A phenylalanine in a loop of YusV, a probable siderophore transport ATP-binding protein from Bacillales, offers its ring to a binder amid a patch of hydrophobic side chains with charges around the rim. YusV is our target, and the binder is a nanobody. All structures and effects on binding here are predictions, and nothing has been measured.

Target sequence: MLEVKDIEVSYDGITNVVDHVSFSIDRPALVGILGPNGAGKSTLIKGMLKLIPSKGELFFRGQPLKKMQKEVAYVEQKSAIDYTFPITVRECVSLGLYPKLRLMQKLTKKHWQQVDAALEKVKMVEYKNRQIGELSGGQFQRVLIARTLVQEASLIFLDEPFVGIDATSEKIIMDILRSFRDEGKMIMIVHHDLGKVDHYFDEIIMMDKKLIAYGPTKETFVQSNIIGTYGAALGLGVL

Starting nanobody: QVQLQESGGGLVQAGGSLRLSCAASGNFLRLLVMGWYRQAPGKEREFVAAIFIDGDAKYADSVKGRFTISRDNAKNTVYLQMNSLKPEDTAVYYCASGLAGYWGQGTQVTVSS

Modelled complex:
Amino acid sequence: MLEVKDIEVSYDGITNVVDHVSFSIDRPALVGILGPNGAGKSTLIKGMLKLIPSKGELFFRGQPLKKMQKEVAYVEQKSAIDYTFPITVRECVSLGLYPKLRLMQKLTKKHWQQVDAALEKVKMVEYKNRQIGELSGGQFQRVLIARTLVQEASLIFLDEPFVGIDATSEKIIMDILRSFRDEGKMIMIVHHDLGKVDHYFDEIIMMDKKLIAYGPTKETFVQSNIIGTYGAALGLGVL
Amino acid sequence: QVQLQESGGGLVQAGGSLRLSCAASGNFLRLLVMGWYRQAPGKEREFVAAIFIDGDAKYADSVKGRFTISRDNAKNTVYLQMNSLKPEDTAVYYCASGLAGYWGQGTQVTVSS
Repeated sequence: MLEVKDIEVSYDGITNVVDHVSFSIDRPALVGILGPNGAGKSTLIKGMLKLIPSKGELFFRGQPLKKMQKEVAYVEQKSAIDYTFPITVRECVSLGLYPKLRLMQKLTKKHWQQVDAALEKVKMVEYKNRQIGELSGGQFQRVLIARTLVQEASLIFLDEPFVGIDATSEKIIMDILRSFRDEGKMIMIVHHDLGKVDHYFDEIIMMDKKLIAYGPTKETFVQSNIIGTYGAALGLGVL
Repeated sequence: QVQLQESGGGLVQAGGSLRLSCAASGNFLRLLVMGWYRQAPGKEREFVAAIFIDGDAKYADSVKGRFTISRDNAKNTVYLQMNSLKPEDTAVYYCASGLAGYWGQGTQVTVSS
């Protein structure tokens, strides 16, 4: 279903930040990308999606990435987004419609109804006219999920979506992501906290510049792989 | 990857006009909303104008009626027409890709009294 072949990213042409990462996932899943800070987790996603110069290829349902750009959603870390940009919640969500629309197309009443329905699913419809800069981190993350909802993507990447959010927002987001998986979508999540890995993910990818281990969470999230991935951080006096 | 390059800045007398350009390249999905910010010496960067892919525009109150933002989606270029310029419009003007956080290097606009 998802095949990732030999992803390599170097910013200086000498040192690989992501070093020949390959893996495959055969079924729809919630997949966690795990590793220490500086492991190249976000860089791997950007390299896979060709958002930065990279070597290697991604195939989804047998199709190369360049033939399926409209089916891919990428939700960046909240810290990478300009909250001062003066758009409303409703306008932000509406941007998710454009991957499957003609350029310059005006949004119809039906499109705005889709936006409002997505906002209702994330429990943010009453905020639709609020500026995004006025939202809490959890509220804004829910708005970003609503934008993903309206895109109707089949392959979804989220970069640290749970950082700095409240428990209510976490539950709402997780329920939606599980619904996506149950509909046959593939969800890839960069995640740094080890405390809820079994709760969140069906499968995991553990990396530190290179692939260390990947597979079903129950079989892969084990002490030997954790030490092999985080050993440098554990050696600083945590052990 | 998105790259943004501003041009069209310069020195102009108060009451005059300038037209800034921002040539964009990269993934169009990160260019759905584009805009202009400015930063005067010793001040924080402030919003000036934004334009959606469908042509809808927004303006800071300080520039409404004087500045017009437009875009040519075929060329991936955004324009800022600045009329009735005032000395307080003096700043470095930055092109930005809305929510995506990409910035140009900036172009200097200086309005002399």

Numbering runs sequentially along each chain, without an antibody scheme. The phenylalanine is target F85, and binder V33, Y37, A50 and L99 gather around it. Nearby, binder L32, F52 and I53 cover a stretch of target that includes I87, L95, Y98 and L103. Binder R30, D56 and K58 form salt bridges with target E76, K106 and E91, respectively. Each variant is compared with the template, the best design so far, and every edit is in the binder.

Assuming the binder acquires L29I and D54L, the complex is predicted to be far less stable. In the template, L29 in CDR1 rests on target P99, while D54 in CDR2 lies against target K106 and shares a backbone hydrogen bond with it. Leucine removes a negative charge beside that lysine, a possible cost. However, the variant has no reliable pose, so its contacts cannot tell us which edit matters. The template stays.

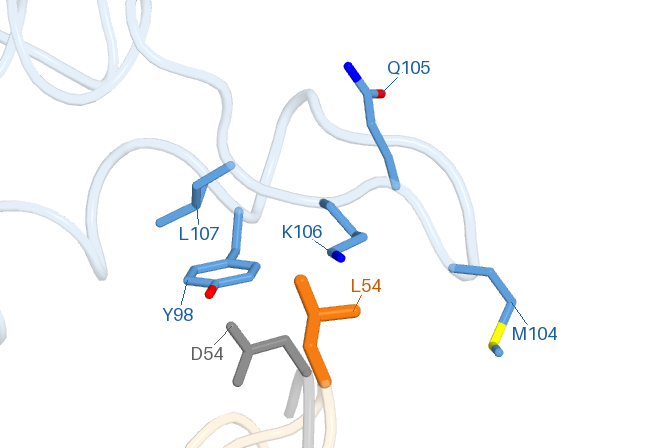
D54L near target Y98, M104, Q105 and K106, with the old side chain gray, the new one orange and target residues blue. These views use one predicted model apiece and draw its polar contacts as dashes; only those that persist from model to model count as bonds in the text.

Introducing I53L, D54S, K58W and L99R sharply decreases predicted affinity, again leaving no trustworthy pose. In the template, I53 touches target Y98 and L103, and K58 binds both target E91 and the backbone of P86. Tryptophan cannot keep that salt bridge, and serine removes the charge at 54. In CDR3, arginine brings a charge to where L99 sits among target I81, F85 and I87. Any of these could contribute, and none is kept.

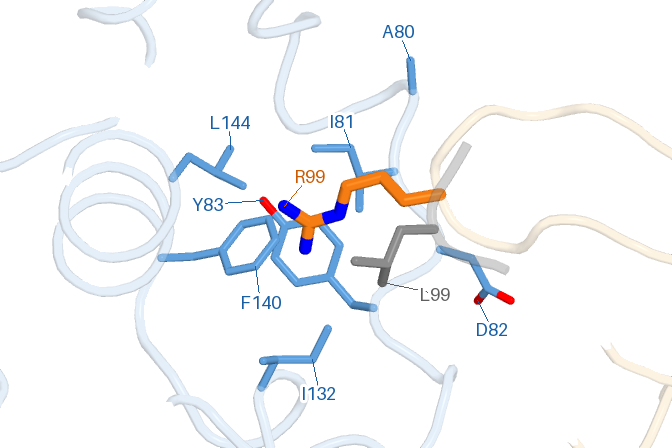
L99R, laid onto the template's pose, near target I81, D82, I132 and F140.

Checked in silico, L29I, R30L, L32Y and F52Y together look like a wash. Y52 keeps target I87 and L95 and hydrogen-bonds to E91, while Y32 holds target Y98 and trades L95 for P99. I29 leaves target P99, and L30 gives up arginine's contacts with target Y74 and E76. Gains may offset losses, or the lost contacts may be worth little. Since L29I is tolerated here, suspicion for the first variant shifts toward D54L. The template is unchanged.

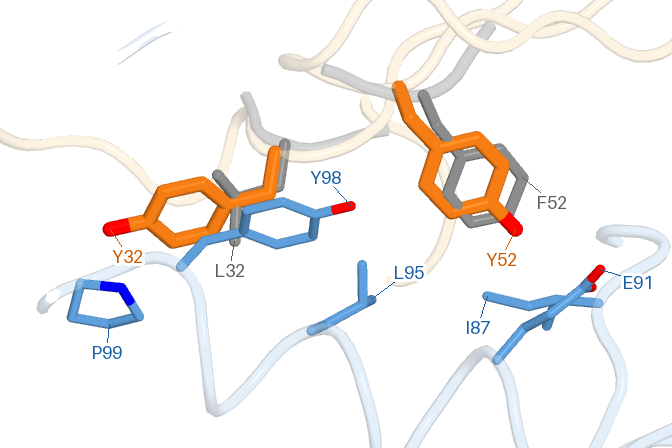
F52Y and L32Y with target I87, E91, L95, Y98 and P99.

The variant with A50I and D56Q gives predicted affinity parity. Both edits lie in CDR2. Isoleucine keeps alanine's contact with target F85 and also reaches P86, so there seems to be room for a larger side chain. Glutamine loses the salt bridge to target K106 and only grazes E91, suggesting that this bridge is dispensable or compensated. Neither edit is adopted.

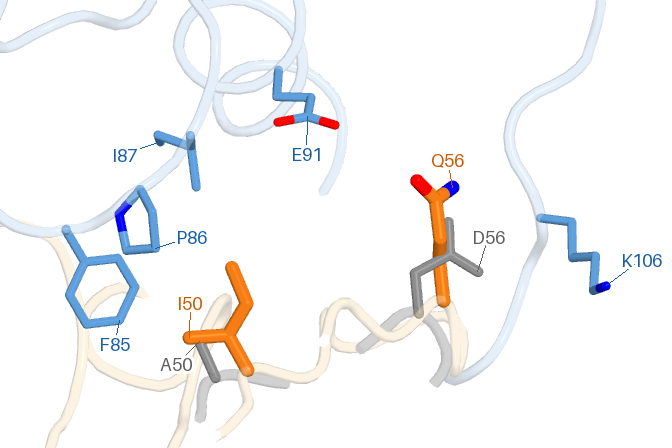
A50I and D56Q with target F85, P86, E91 and K106.

For N27G, R30Q, I53L and L99F, the computed verdict is detrimental. G27 loses faint contacts with target L51 and Q69, and Q30 exchanges target Y74 and E76 for a brush with L51. L53 keeps the same partners as isoleucine. F99 retains target I81 and F85 but swaps I87 for L95. A rigid ring may fit this hollow less well than leucine, though the other edits could share the cost. We keep the template.

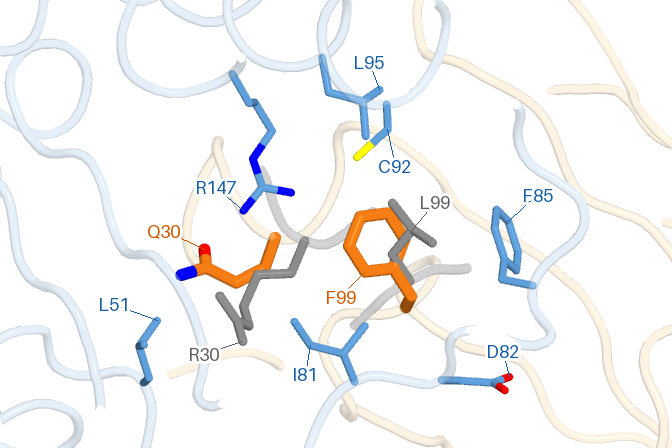
L99F and R30Q with target L51, I81, F85 and L95.

With F52M and L99E, the complex is expected to be less stable. M52 keeps target L95 but loses I87 and E91. E99 abandons target I81, F85 and I87 and merely skims D82, a like charge. The pose shifts, and CDR1 loses its hold on target E76, P99 and L103. Both edits strip hydrophobic contact from the middle of the site, which probably unsettles the whole interface. Both are discarded.

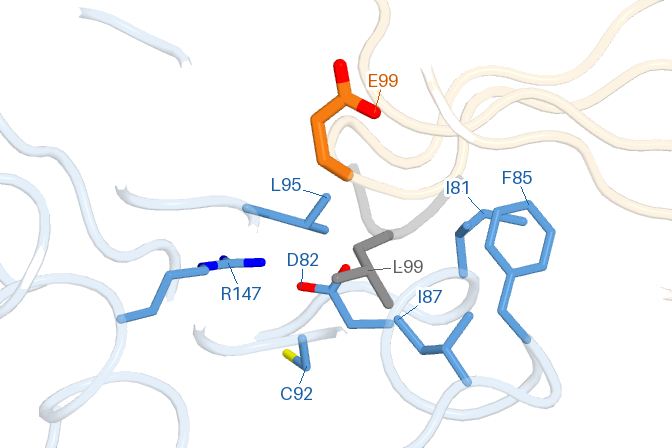
L99E with target I81, D82, F85 and I87.

Introducing R30D increases predicted affinity. Arginine lies against target Y74 and pairs with E76, whereas aspartate makes no lasting contact. Elsewhere, target D82 gains a backbone-to-backbone hydrogen bond with binder L99 and loses its bond to binder Y37. This is a lone edit, so the credit is clear, but the contacts do not readily explain it. Notice that a modelled salt bridge can be removed with a net benefit. R30D enters the template.

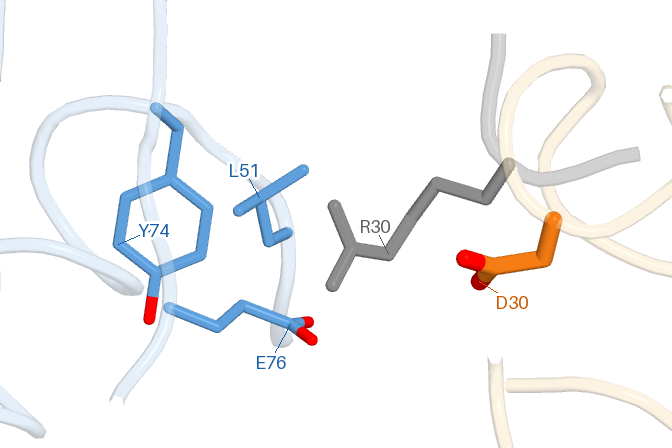
R30D with target L51, Y74 and E76.

Modelling D54G, K58I, L99F and G101Y points to a major downgrade, with no dependable pose. Glycine removes the side chain that lies against target K106, and isoleucine cannot pair with target E91. In CDR3, rings replace L99, which touches target I81 and I87, and G101, which just reaches D82. Lost charges and crowding are both plausible causes, and we cannot separate them. The template remains the R30D design.

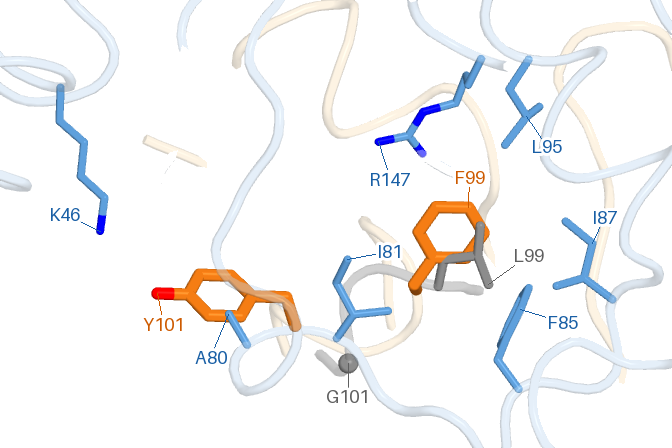
L99F and G101Y with target I81, F85, I87 and L95.

The variant carrying L29F, L32F, G55A and G98P comes out at predicted parity. The pose shifts: F29 and F32 lose the leucines' contacts with target P99, L95 and Y98, and A55 loses a slight touch on target K106. In exchange, binder L31 takes over target P99, and binder F28 reaches Q69. Where G98 only grazes the target, P98 rests on F85 and forms a backbone hydrogen bond with D82. These changes appear to balance, and none is carried forward.

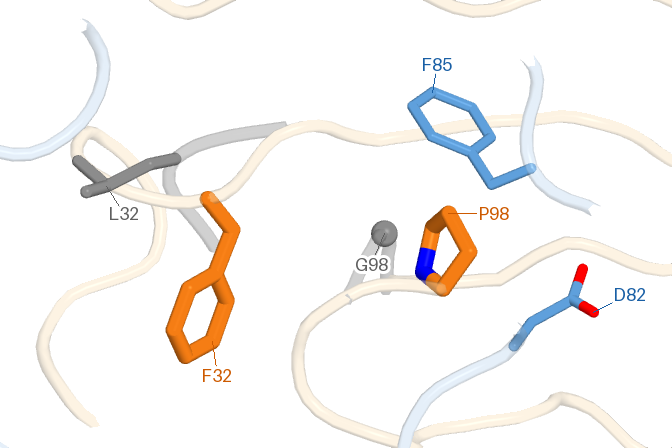
G98P and L32F near target D82 and F85, with the old binder laid onto the new pose.

F52V with D54L is predicted to be detrimental. Valine is too short to replace the ring's coverage of target I87, E91 and L95, and hardly reaches the surface. L54 leaves target K106 for M104 and Q105. Every variant so far that replaces D54 has fared worse, as have both that remove the ring at 52, although always alongside other edits. The template stands.

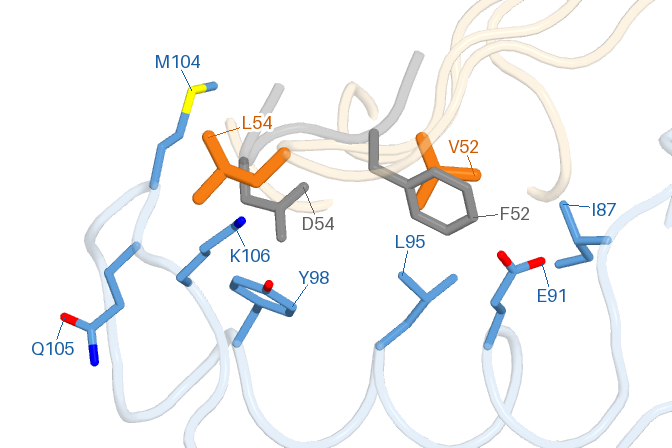
D54L and F52V with target I87, L95, M104, Q105 and K106.

If the binder acquires A50S and G55L, the complex is predicted to be about as stable as before. Serine touches target F85 just as alanine does. L55 settles on target M104 instead of brushing K106, and binder D54 loses its contacts with that lysine. Whatever aspartate contributes at 54 may therefore go beyond those particular contacts, unless L55 makes up for them. The template does not change.

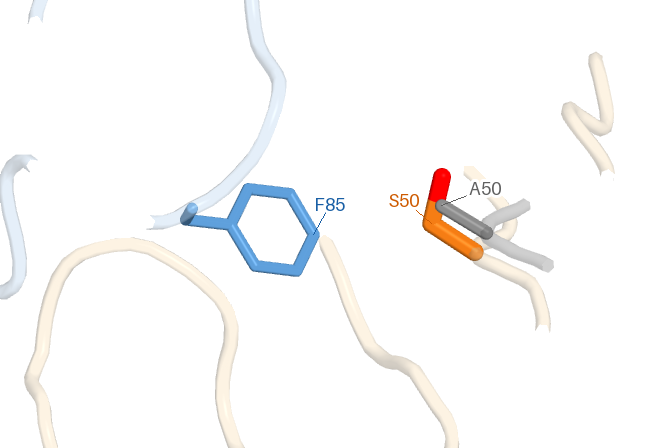
A50S beside target F85.

Introducing N27F, A50V, I53M and L99N greatly decreases predicted affinity, and no convincing pose emerges. In the template, N27 skims target L51, A50 meets F85, and I53 lies on Y98 and L103. Valine at 50 is an unlikely cause, since both isoleucine and serine are tolerated there. A stronger suspect is N99, a polar amide where leucine contacts target I81 and I87, though this is an inference. The edits are dropped.

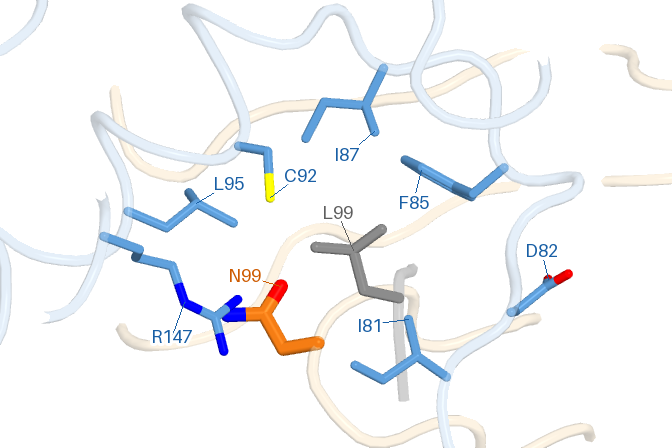
L99N, laid onto the template's pose, near target I81, F85, I87 and L95.

In silico, G98M with L99M looks like an upgrade. M98 turns glycine's glancing touch into real packing on target F85. M99 keeps target I87 and reaches L95 and I132, while giving up I81 and the backbone bond to D82. Binder Y37 regains its hydrogen bond to target D82, and binder F47 replaces it against F85. Flexible, nonpolar methionine may follow this surface better than a ring or a polar group can. The pair shares the credit and joins the template.

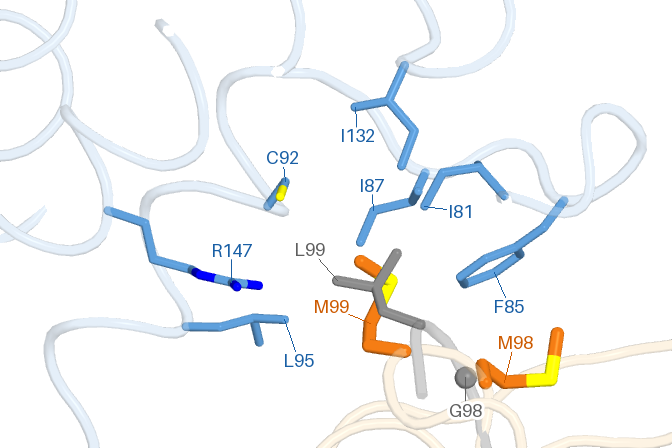
L99M and G98M with target F85, I87, L95 and I132.

The variant with L29N, I53V, K58R and G101V gives a predicted affinity gain. N29 stays on target P99, and V53 keeps target Y98 but not L103. R58 preserves lysine's salt bridge to target E91 and its hydrogen bond to the P86 backbone. V101 adds contact with target E76 where glycine has none. Binder M99 gains the backbone bond to target D82, while binder F52 loses E91 and L95. No edit is isolated, and all are carried forward.

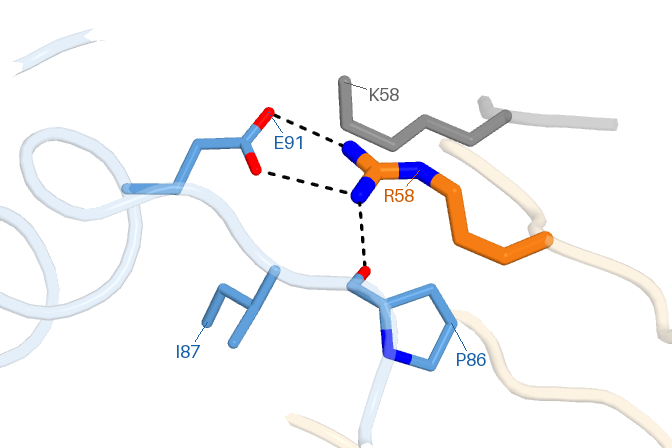
K58R with target P86, I87 and E91.

For N29K and D30L, the computed verdict is beneficial. K29 leaves target P99 and forms a salt bridge with E76. L30 makes no persistent contact, where aspartate just touches target L51. Binder V2 now lies on target L51 and bonds to its backbone, and binder F28 reaches Q69. Target E76 may be better served by a positive charge at 29 than at 30, although these edits are only tested together. Both enter the template.

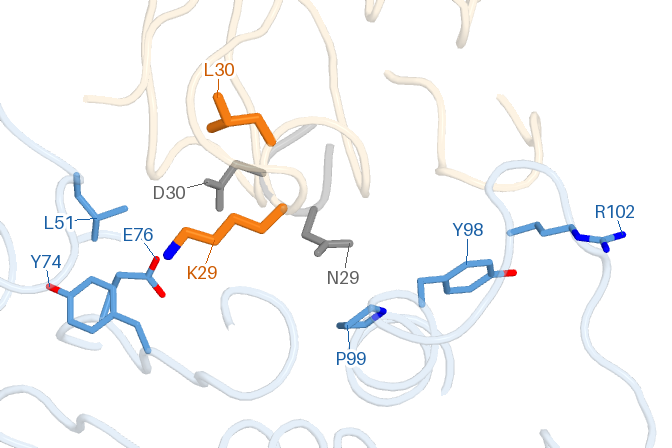
N29K and D30L with target L51, Y74, E76 and P99.

This template is the best design overall, with a confidently modelled interface and predicted binding far better than the start. Its net edits are L29K, R30L, I53V, K58R, G98M, L99M and G101V.

Final nanobody: QVQLQESGGGLVQAGGSLRLSCAASGNFKLLLVMGWYRQAPGKEREFVAAIFVDGDARYADSVKGRFTISRDNAKNTVYLQMNSLKPEDTAVYYCASMMAVYWGQGTQVTVSS

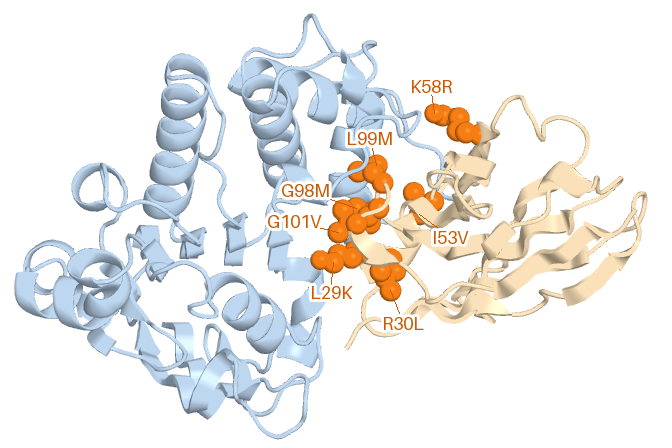
The final complex, with the target pale blue, the binder pale orange and side chains that differ from the start as orange spheres.

What does this target want? The predictions favor nonpolar coverage of target F85, I87 and L95, supplied by binder V33, F47, an aromatic ring at 52 and a flexible hydrophobic side chain at 99, best as methionine paired with M98. Aliphatic residues at binder 32 and 53 extend that coverage to target Y98, while position 50 tolerates small or branched side chains.

Around the rim, the predictions favor arginine or lysine at binder 58 for target E91 and the P86 backbone, aspartate at 54 beside target K106, and K29 and V101 near target E76. They disfavor the starting arginine at 30, and variants with a charged, polar or aromatic residue at 99, no ring at 52, no aspartate at 54 or no positive charge at 58. Apart from R30D, these lessons come from grouped edits, so they are firmer for combinations than for single residues.